# Antibody substitutions against NADPH-dependent 7-cyano-7-deazaguanine reductase

The target is NADPH-dependent 7-cyano-7-deazaguanine reductase from Caldanaerobacter subterraneus subsp. tengcongensis.

Target sequence (residues unprefixed): MTDKYKERRFDIYGYEKIDKEVLESIEYEYPEKNTIVEYITDEFSSVCPWTGLPDNAKLTIRYIPHKKLVELKSLKYYLTSYRNVGILQEHAINRILDDLVEFLQPKFMEIIGEFQERGGIATRIIARYEKEEY

Starting Fv (heavy chain H:, light chain L:, each numbered sequentially): VH: QVQLQQSGPRLVRPSQTLSLTCAISGDSVSSNKYFWSWIRQSPSRGLEWLGRTVLYGSWYNKYAVSVESRITVNPDTSRNQFTLQLNSVTPEDTALYYCARSNVDGEGFNVFDYWGQGTLVTVSS VL: QSALTQPASVSGSPGQSITISCTGTSSDIGYTGLVHWYQQHPDKAPKVLLYEVSNRPSGVSSRFSGSKSGNTASLTISGLQAEDQADYHCQSVAEGAIYVFGGGTKLTVL

Predicted complex (target, then binder):
Amino acid sequence: MTDKYKERRFDIYGYEKIDKEVLESIEYEYPEKNTIVEYITDEFSSVCPWTGLPDNAKLTIRYIPHKKLVELKSLKYYLTSYRNVGILQEHAINRILDDLVEFLQPKFMEIIGEFQERGGIATRIIARYEKEEY
Amino acid sequence: QVQLQQSGPRLVRPSQTLSLTCAISGDSVSSNKYFWSWIRQSPSRGLEWLGRTVLYGSWYNKYAVSVESRITVNPDTSRNQFTLQLNSVTPEDTALYYCARSNVDGEGFNVFDYWGQGTLVTVSS
Amino acid sequence: QSALTQPASVSGSPGQSITISCTGTSSDIGYTGLVHWYQQHPDKAPKVLLYEVSNRPSGVSSRFSGSKSGNTASLTISGLQAEDQADYHCQSVAEGAIYVFGGGTKLTVL
Repeated sequence: MTDKYKERRFDIYGYEKIDKEVLESIEYEYPEKNTIVEYITDEFSSVCPWTGLPDNAKLTIRYIPHKKLVELKSLKYYLTSYRNVGILQEHAINRILDDLVEFLQPKFMEIIGEFQERGGIATRIIARYEKEEY
Repeated sequence: QVQLQQSGPRLVRPSQTLSLTCAISGDSVSSNKYFWSWIRQSPSRGLEWLGRTVLYGSWYNKYAVSVESRITVNPDTSRNQFTLQLNSVTPEDTALYYCARSNVDGEGFNVFDYWGQGTLVTVSS
Repeated sequence: QSALTQPASVSGSPGQSITISCTGTSSDIGYTGLVHWYQQHPDKAPKVLLYEVSNRPSGVSSRFSGSKSGNTASLTISGLQAEDQADYHCQSVAEGAIYVFGGGTKLTVL
């Protein structure tokens, strides 16, 4: 009985817990094509640094690959590494874009975060990257 | 209206556990609109926030660094109350203890708008 | 956890205006911009006096006003009255969802 309430302790972590080093890629065989790939998850979560409460979101990752596809298991581990990290919603979405663009070097990438309503306001954040040579 | 009623012992011996209860009327401990906190007051430290609980999909607790190794705040939805447990107390824990409510978000974010009556706890042999 | 800095005491005569300061850091007042003020009479729990810098709850006299500049907030009491003799506490929210209070100010009405 006494220990069950210790498991309810909720720590807020710094950015060092975000683990972009777990990302893995698969070679893409159609670098000349402009195929749009879209991954969707309802499980994204980070922590609001003001309230200390989870910011839950539906996350859409849409990109046009060049030479690399992201491997999905590694993407899930990477996104899960944001859980319990204290980061503003807008900062989280931009950081995801920057990390994935650096890793994959896509022709185009767009990250859409649709966060749960808080205080009567729902937030939808769209961050985009286009490769200059594209 | 909303009322917070405290109960618990007023004298605790060193090394024991301090336990206090805050019963809520006119509101629900399981509301996702409110944090439920413990705050203490002493002449040397003034008001000091100790910790809180809230139901927000799941129960989330946050504690002040100064007590985080010794404190637990527990909700009890069946009795509509929440408790403070502070382990391994010393005379430095002698203080007037309050429970209080604050808003999770929106207007009046984190202002403590309802307080219990206070319980003076003395830690002494 | 850090505390906000308030003067230990302030005094004034009936009818005067007085100001109580509350100074924090870039991690609290400078981060959230939130300052709340509480009035506490002897043997009573604190009561909300102002919230979010300058907002007065229903039932609080317009003699109480608040302001903020940088990391410092101010509570001003105009037309000082005997019943204003109390302790005054400021509070903010620091980054990481940490609640911080000032050390409190004892107001004496002369």

Every structure and binding outcome here comes from computational prediction rather than measurement.

## Round 1

What does H:D105E/H:N110L/H:V111T/L:Y99T do to the starting design, our first reference?

It is predicted to be tolerated, leaving the reference unchanged. The longer H:E105 forms a salt bridge with R118, and H:L110 grazes W50. Backbone hydrogen bonds to G119 and P49 disappear, perhaps cancelling those gains.

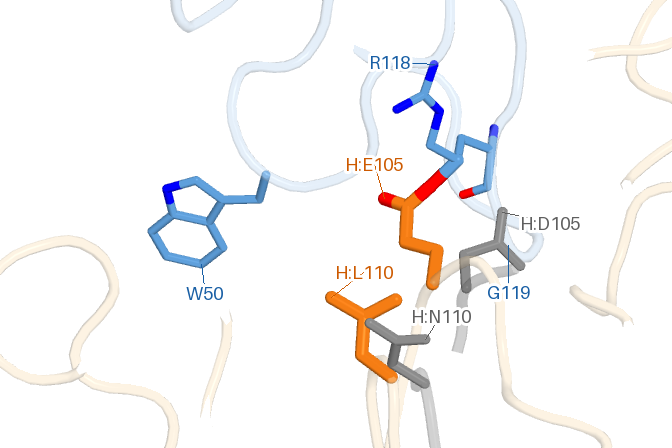
H:D105E/H:N110L near W50, R118 and G119, with old side chains gray, new ones orange and target residues blue. Dashes in these pictures mark polar contacts in a single prediction; the text follows the consensus of the predictions, so the two can differ.

## Round 2

How does H:D105E/H:F109L/H:N110L/L:V93I compare?

This set is predicted to stabilize the complex slightly and becomes the reference. In CDR-H3, H:E105 keeps the hydrogen bond to G119's backbone and adds packing there. H:L109 retains W50 but releases T51, while H:L110 and L:I93 skim W50. Leucine may suit that indole ring better than polar asparagine, though no substitution is isolated.

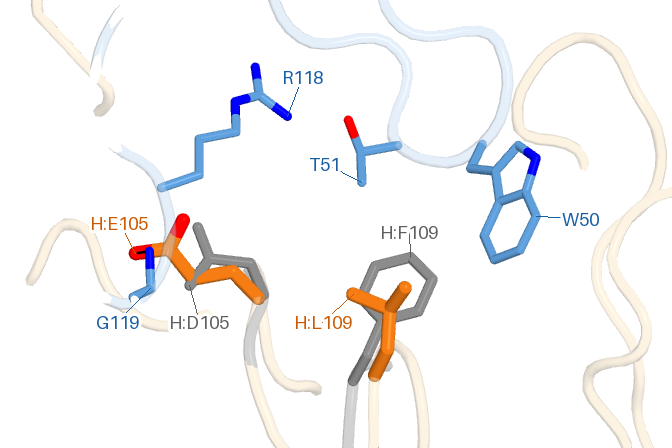
H:D105E/H:F109L beside W50, T51, R118 and G119.

## Round 3

What follows from H:S30T/H:L55Y/H:N103P, one substitution in each heavy-chain CDR?

The predicted effect is neutral, so the reference stays. None of these positions holds the target before or after. Elsewhere, H:N61 trades backbone hydrogen bonds with R8 and F10 for a bond to Y5.

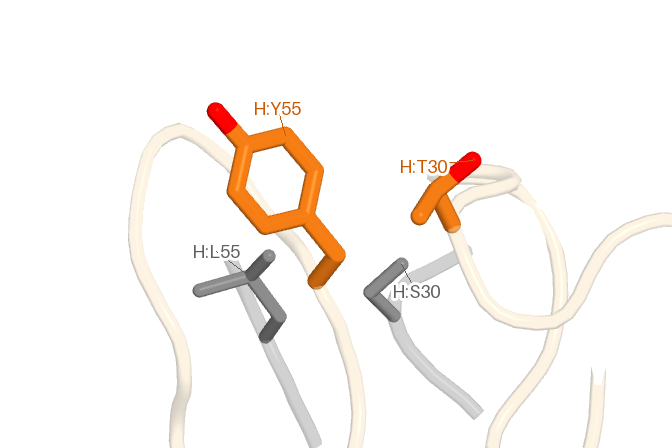
The sites of H:S30T/H:L55Y.

## Round 4

How does H:V54I/H:E105D/L:N55K/L:I93V fare?

It is predicted to be tolerated and is not kept. The extra carbon of H:I54 turns a glancing contact with L53 into packing. H:D105 preserves glutamate's contacts and L:V93 still grazes W50, suggesting that both positions accept shorter side chains.

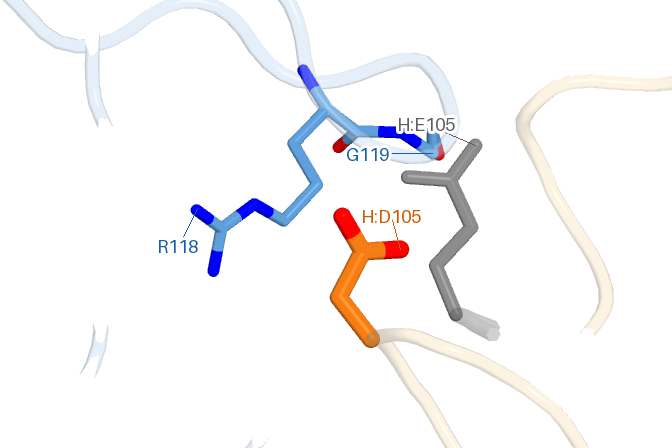
H:E105D beside R118 and G119.

## Round 5

What happens with H:N103P/L:Y31D/L:T32S?

The combination is predicted to destabilize the complex and is dropped. CDR-L1 loses its packing on P49 and W50, and the antibody shifts. Aromatic rings stack well against proline, so replacing L:Y31 with a small, charged aspartate is a plausible cause.

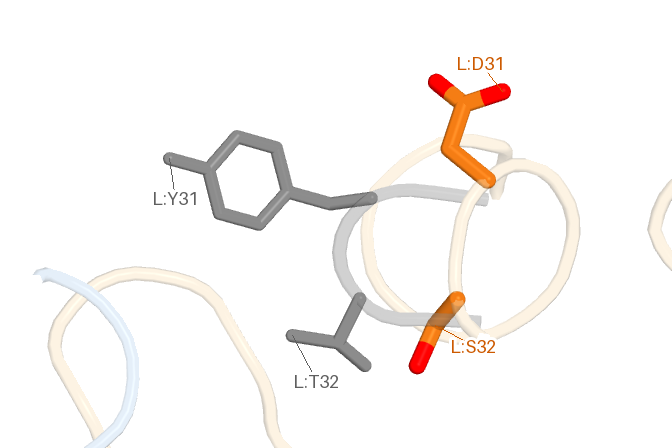
The sites of L:Y31D/L:T32S.

## Round 6

What is the effect of H:L110M/L:Y31I/L:G96L/L:A97L?

It is predicted to be severely damaging, and the reference stands. Previously L:Y31 lay against P49, while L:G96 and L:A97 hydrogen-bonded to its backbone. Two leucines may crowd this close approach by CDR-L3, but the variant yields no reliable binding arrangement to inspect.

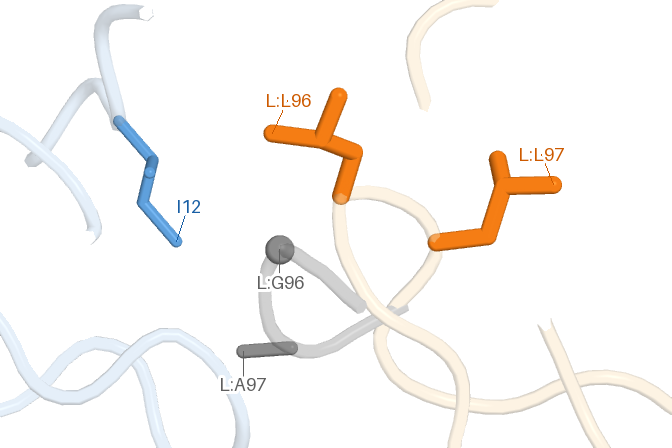
L:A97L/L:G96L with target residue I12.

## Round 7

Where does L:T32Y/L:I93W/L:A97Y lead?

These substitutions are predicted to destabilize the complex greatly and are discarded. The original residues lie against or near W50 and T51, where three large aromatics may not fit. The antibody cannot be placed with confidence, so crowding remains an inference.

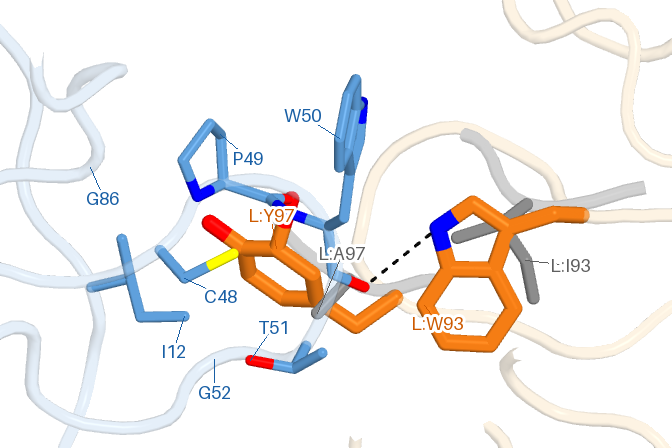
L:A97Y/L:I93W around I12, P49, W50 and T51.

## Round 8

What does H:V54I/L:T32S/L:I98Y do?

Predicted to be advantageous, it becomes the reference. H:I54 packs against hydrophobic L53, L:S32 keeps W50, and L:Y98 makes no lasting contact. H:L110 settles onto W50 and L:Y31 hydrogen-bonds to P49's backbone, although H:N61 releases R8 and F10. A closer fit around P49–L53 may explain the gain, but H:V54I and L:T32S each appeared earlier in sets that brought none.

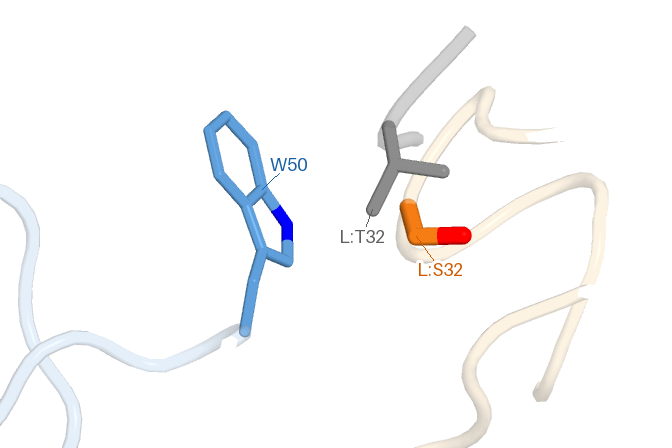
L:T32S beside W50.

## Round 9

How does the complex respond to H:R52N/H:Y60I/L:S32L?

The set is predicted to be damaging and is left behind. H:N52 loses arginine's hydrogen bond to T51's backbone, while H:I60 still meets L53 and P54, and L:L32 meets W50. The antibody moves, separating H:E105 from G119 and H:L110 from W50. These losses may matter collectively.

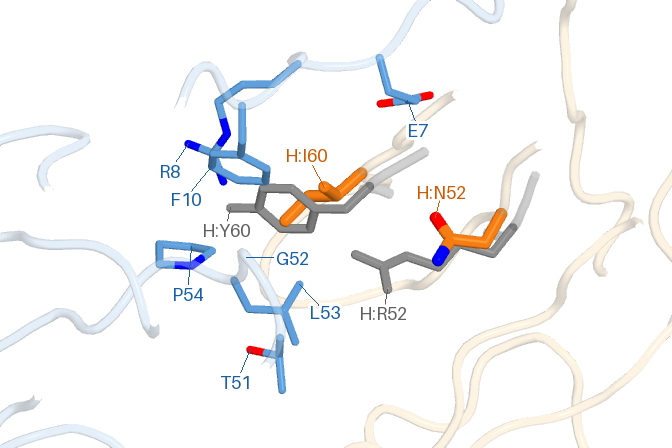
H:Y60I/H:R52N near F10, T51, L53 and P54.

## Round 10

What comes of H:N61L/L:Y31V/L:S32L/L:A97L?

It is predicted to destabilize the complex, so the reference holds. H:L61 gains E7 and L:L97 adds I12 and W50, but the antibody repositions and L:V31 loses tyrosine's hold on P49 and W50. Extra hydrophobic packing apparently fails to compensate.

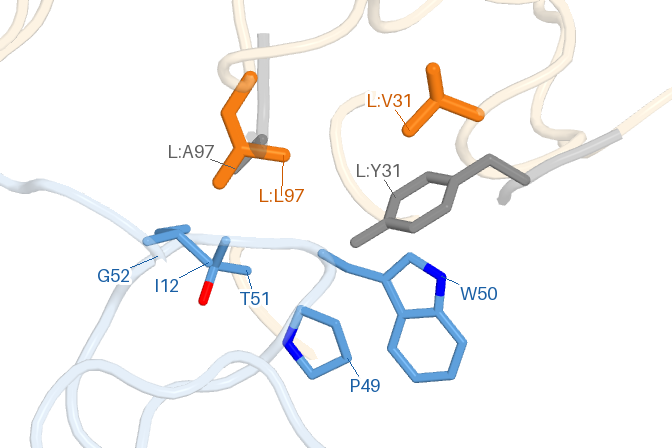
L:A97L/L:Y31V near I12, P49, W50 and T51.

## Round 11

What about H:R52S/H:N61E/L:A97K?

The changes are predicted to be tolerated, without replacing the reference. H:S52 and L:K97 both lose T51, and H:E61 only brushes D11. In the shifted complex, H:K62 reaches D11 and hydrogen-bonds to G52's backbone, possibly compensating. H:R52 therefore looks replaceable in some settings.

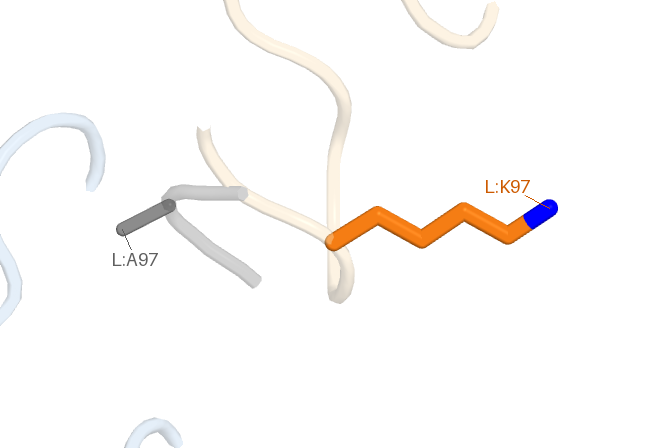
The site of L:A97K.

## Round 12

How does H:E107G/H:V111A/L:N55K perform?

Predicted stability barely changes, and the reference remains. Neither the old nor the new residues engage the target steadily. As the antibody shifts, H:Y56 gains packing on R118 while H:E105 loses its hydrogen bond to G119.

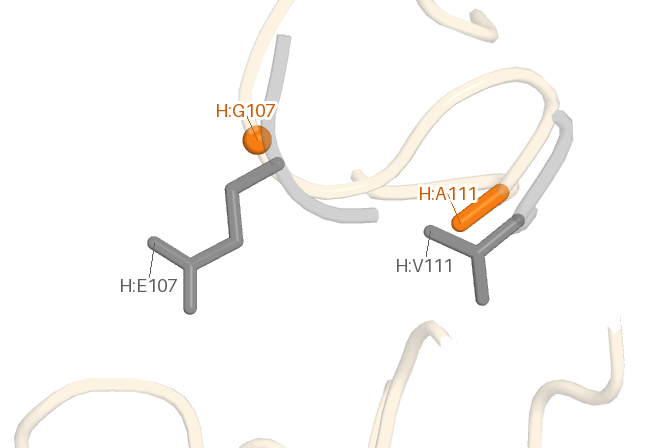
The sites of H:E107G/H:V111A.

## Round 13

What results from H:E105D/L:S32T/L:I93L?

This trio is predicted to be tolerated but is not adopted. H:D105 still bonds to G119, and L:T32 and L:L93 still pack against W50. Each keeps its chemical character, which may explain the even result despite lost contacts at H:L110 and L:Y31.

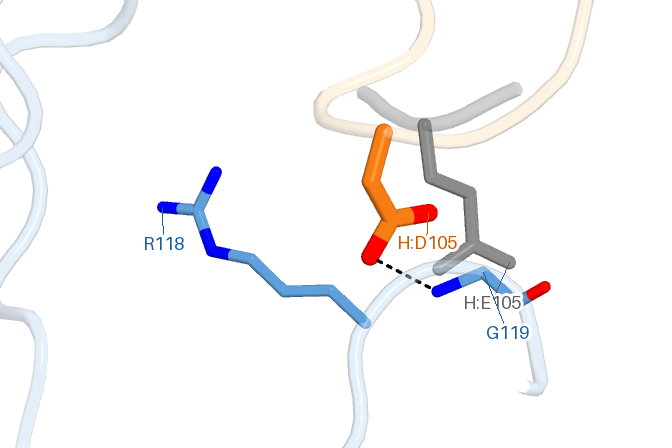
H:E105D with R118 and G119.

## Round 14

What do the reversions L:S32T/L:I93V/L:Y98I do?

They are predicted to be neutral, leaving the reference in place. The smaller L:V93 loosens against W50, H:L110 leaves it, and L:Y31 releases P49. New heavy-chain contacts with Y5, E7 and R8 may offset this.

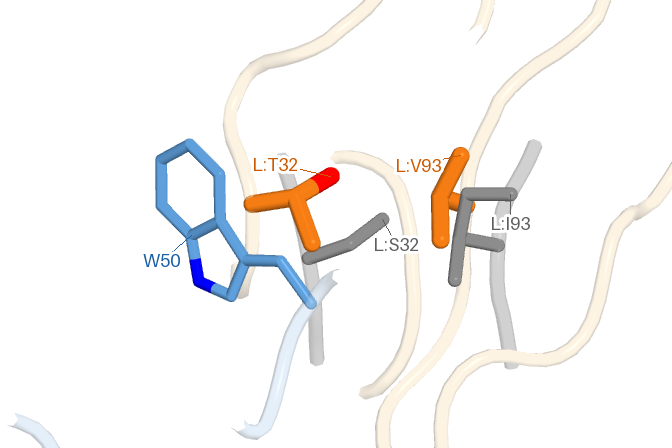
L:S32T/L:I93V beside W50.

## Round 15

How does H:E105D/H:E107D/L:I93P/L:E95S turn out?

The set is predicted to be damaging and is not retained. H:D105 exchanges its G119 contacts for a salt bridge with R118, L:P93 loses W50, and the antibody shifts. Since H:D105 is tolerated elsewhere, proline is the likelier culprit, perhaps by reshaping CDR-L3.

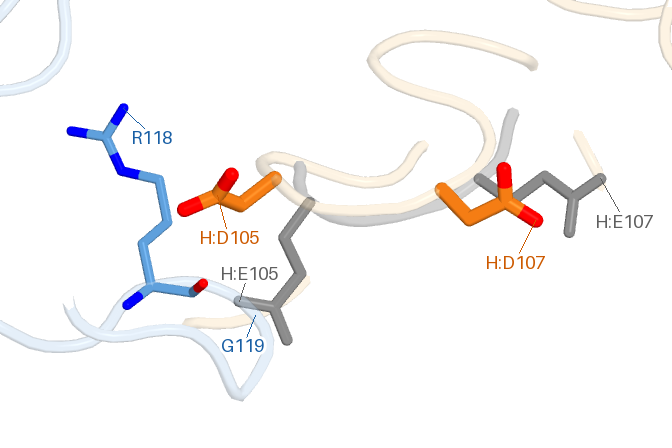
H:E105D/H:E107D near R118 and G119.

## Round 16

What does H:S30T/H:L55Y/H:N103P do on the present reference?

Neutral in round 3, it is now predicted to stabilize the complex and is carried forward. None of the three touches the target steadily, so contacts do not explain the gain. An effect on loop shape that depends on round 8's substitutions is possible.

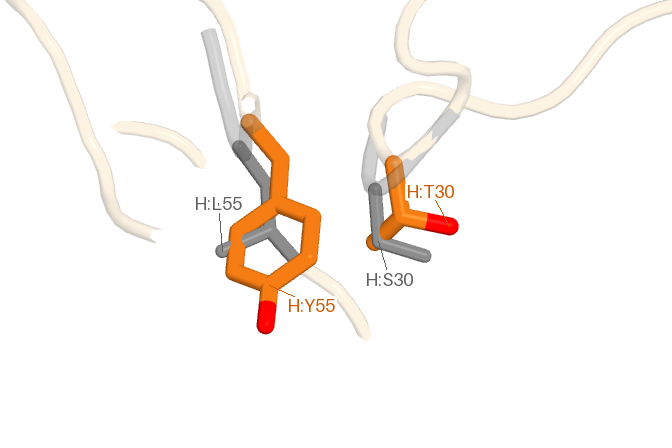
A close view of H:S30T/H:L55Y.

## Round 17

What follows from H:N32D/H:E107P/L:G33N/L:N55K?

It is predicted to be tolerated, and the reference is unchanged. These positions lack lasting target contacts either way. The antibody shifts, exchanging hydrogen bonds to G119 and P49 for contacts with Y5, R8 and R118, seemingly an even trade.

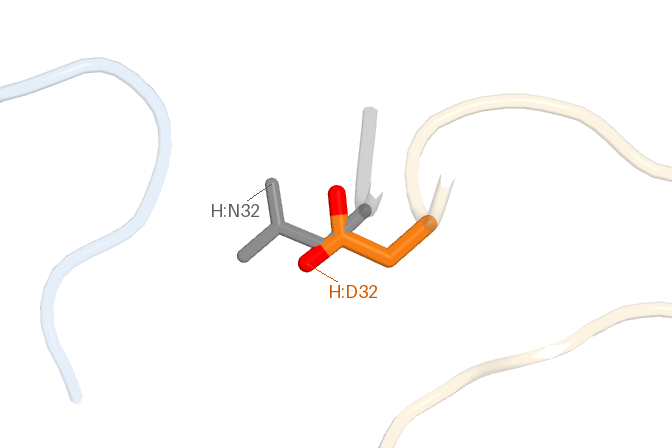
The site of H:N32D.

## Round 18

How does H:E105D/H:L109F/L:S32T fare?

Restoring these starting residues is predicted to destabilize the complex, so the reference stays. H:F109 adds T51, but the antibody moves, H:L110 loses W50 and L:Y31 loses P49. The other two substitutions were tolerated in round 13, suggesting that the bulkier phenylalanine disturbs its neighbours' packing.

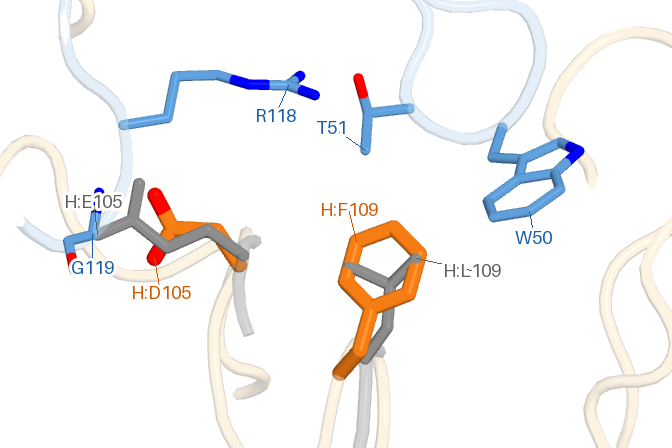
H:E105D/H:L109F beside W50, T51, R118 and G119.

## What the predictions favor

The best design combines rounds 2, 8 and 16: VH: QVQLQQSGPRLVRPSQTLSLTCAISGDSVTSNKYFWSWIRQSPSRGLEWLGRTIYYGSWYNKYAVSVESRITVNPDTSRNQFTLQLNSVTPEDTALYYCARSPVEGEGLLVFDYWGQGTLVTVSS VL: QSALTQPASVSGSPGQSITISCTGTSSDIGYSGLVHWYQQHPDKAPKVLLYEVSNRPSGVSSRFSGSKSGNTASLTISGLQAEDQADYHCQSIAEGAYYVFGGGTKLTVL

It is predicted to form a far more stable complex than the start, with moderate confidence in the modelled interface.

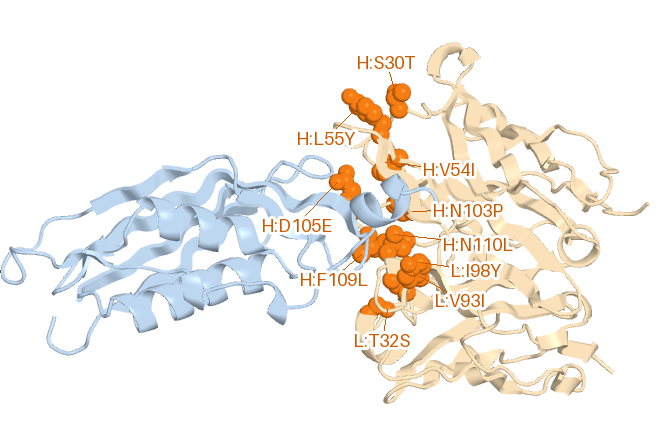
The final complex, with the target pale blue, the binder pale orange and substituted side chains as orange spheres.

The predictions favor hydrophobic packing around the target's P49–P54 segment. Medium aliphatic side chains at H:L109, H:L110 and L:I93 meet W50. Aromatic H:F35, H:Y56 and H:Y60 join H:I54 and H:V104 around L53. Hydrogen bonds to the target's backbone complete the fit: L:Y31 to P49, the more replaceable H:R52 to T51, and H:E105, where aspartate can also serve, to G119. Contacts near the target's N-terminus come and go without tracking the outcome.

The predictions also favor keeping L:Y31, serine or threonine at L:32, and small residues at L:96 and L:97, although L:K97 is tolerated once. They disfavor sets that put leucine or tyrosine at those small positions, or tryptophan or proline at L:93. Because every round changes several residues, these individual preferences remain inferences.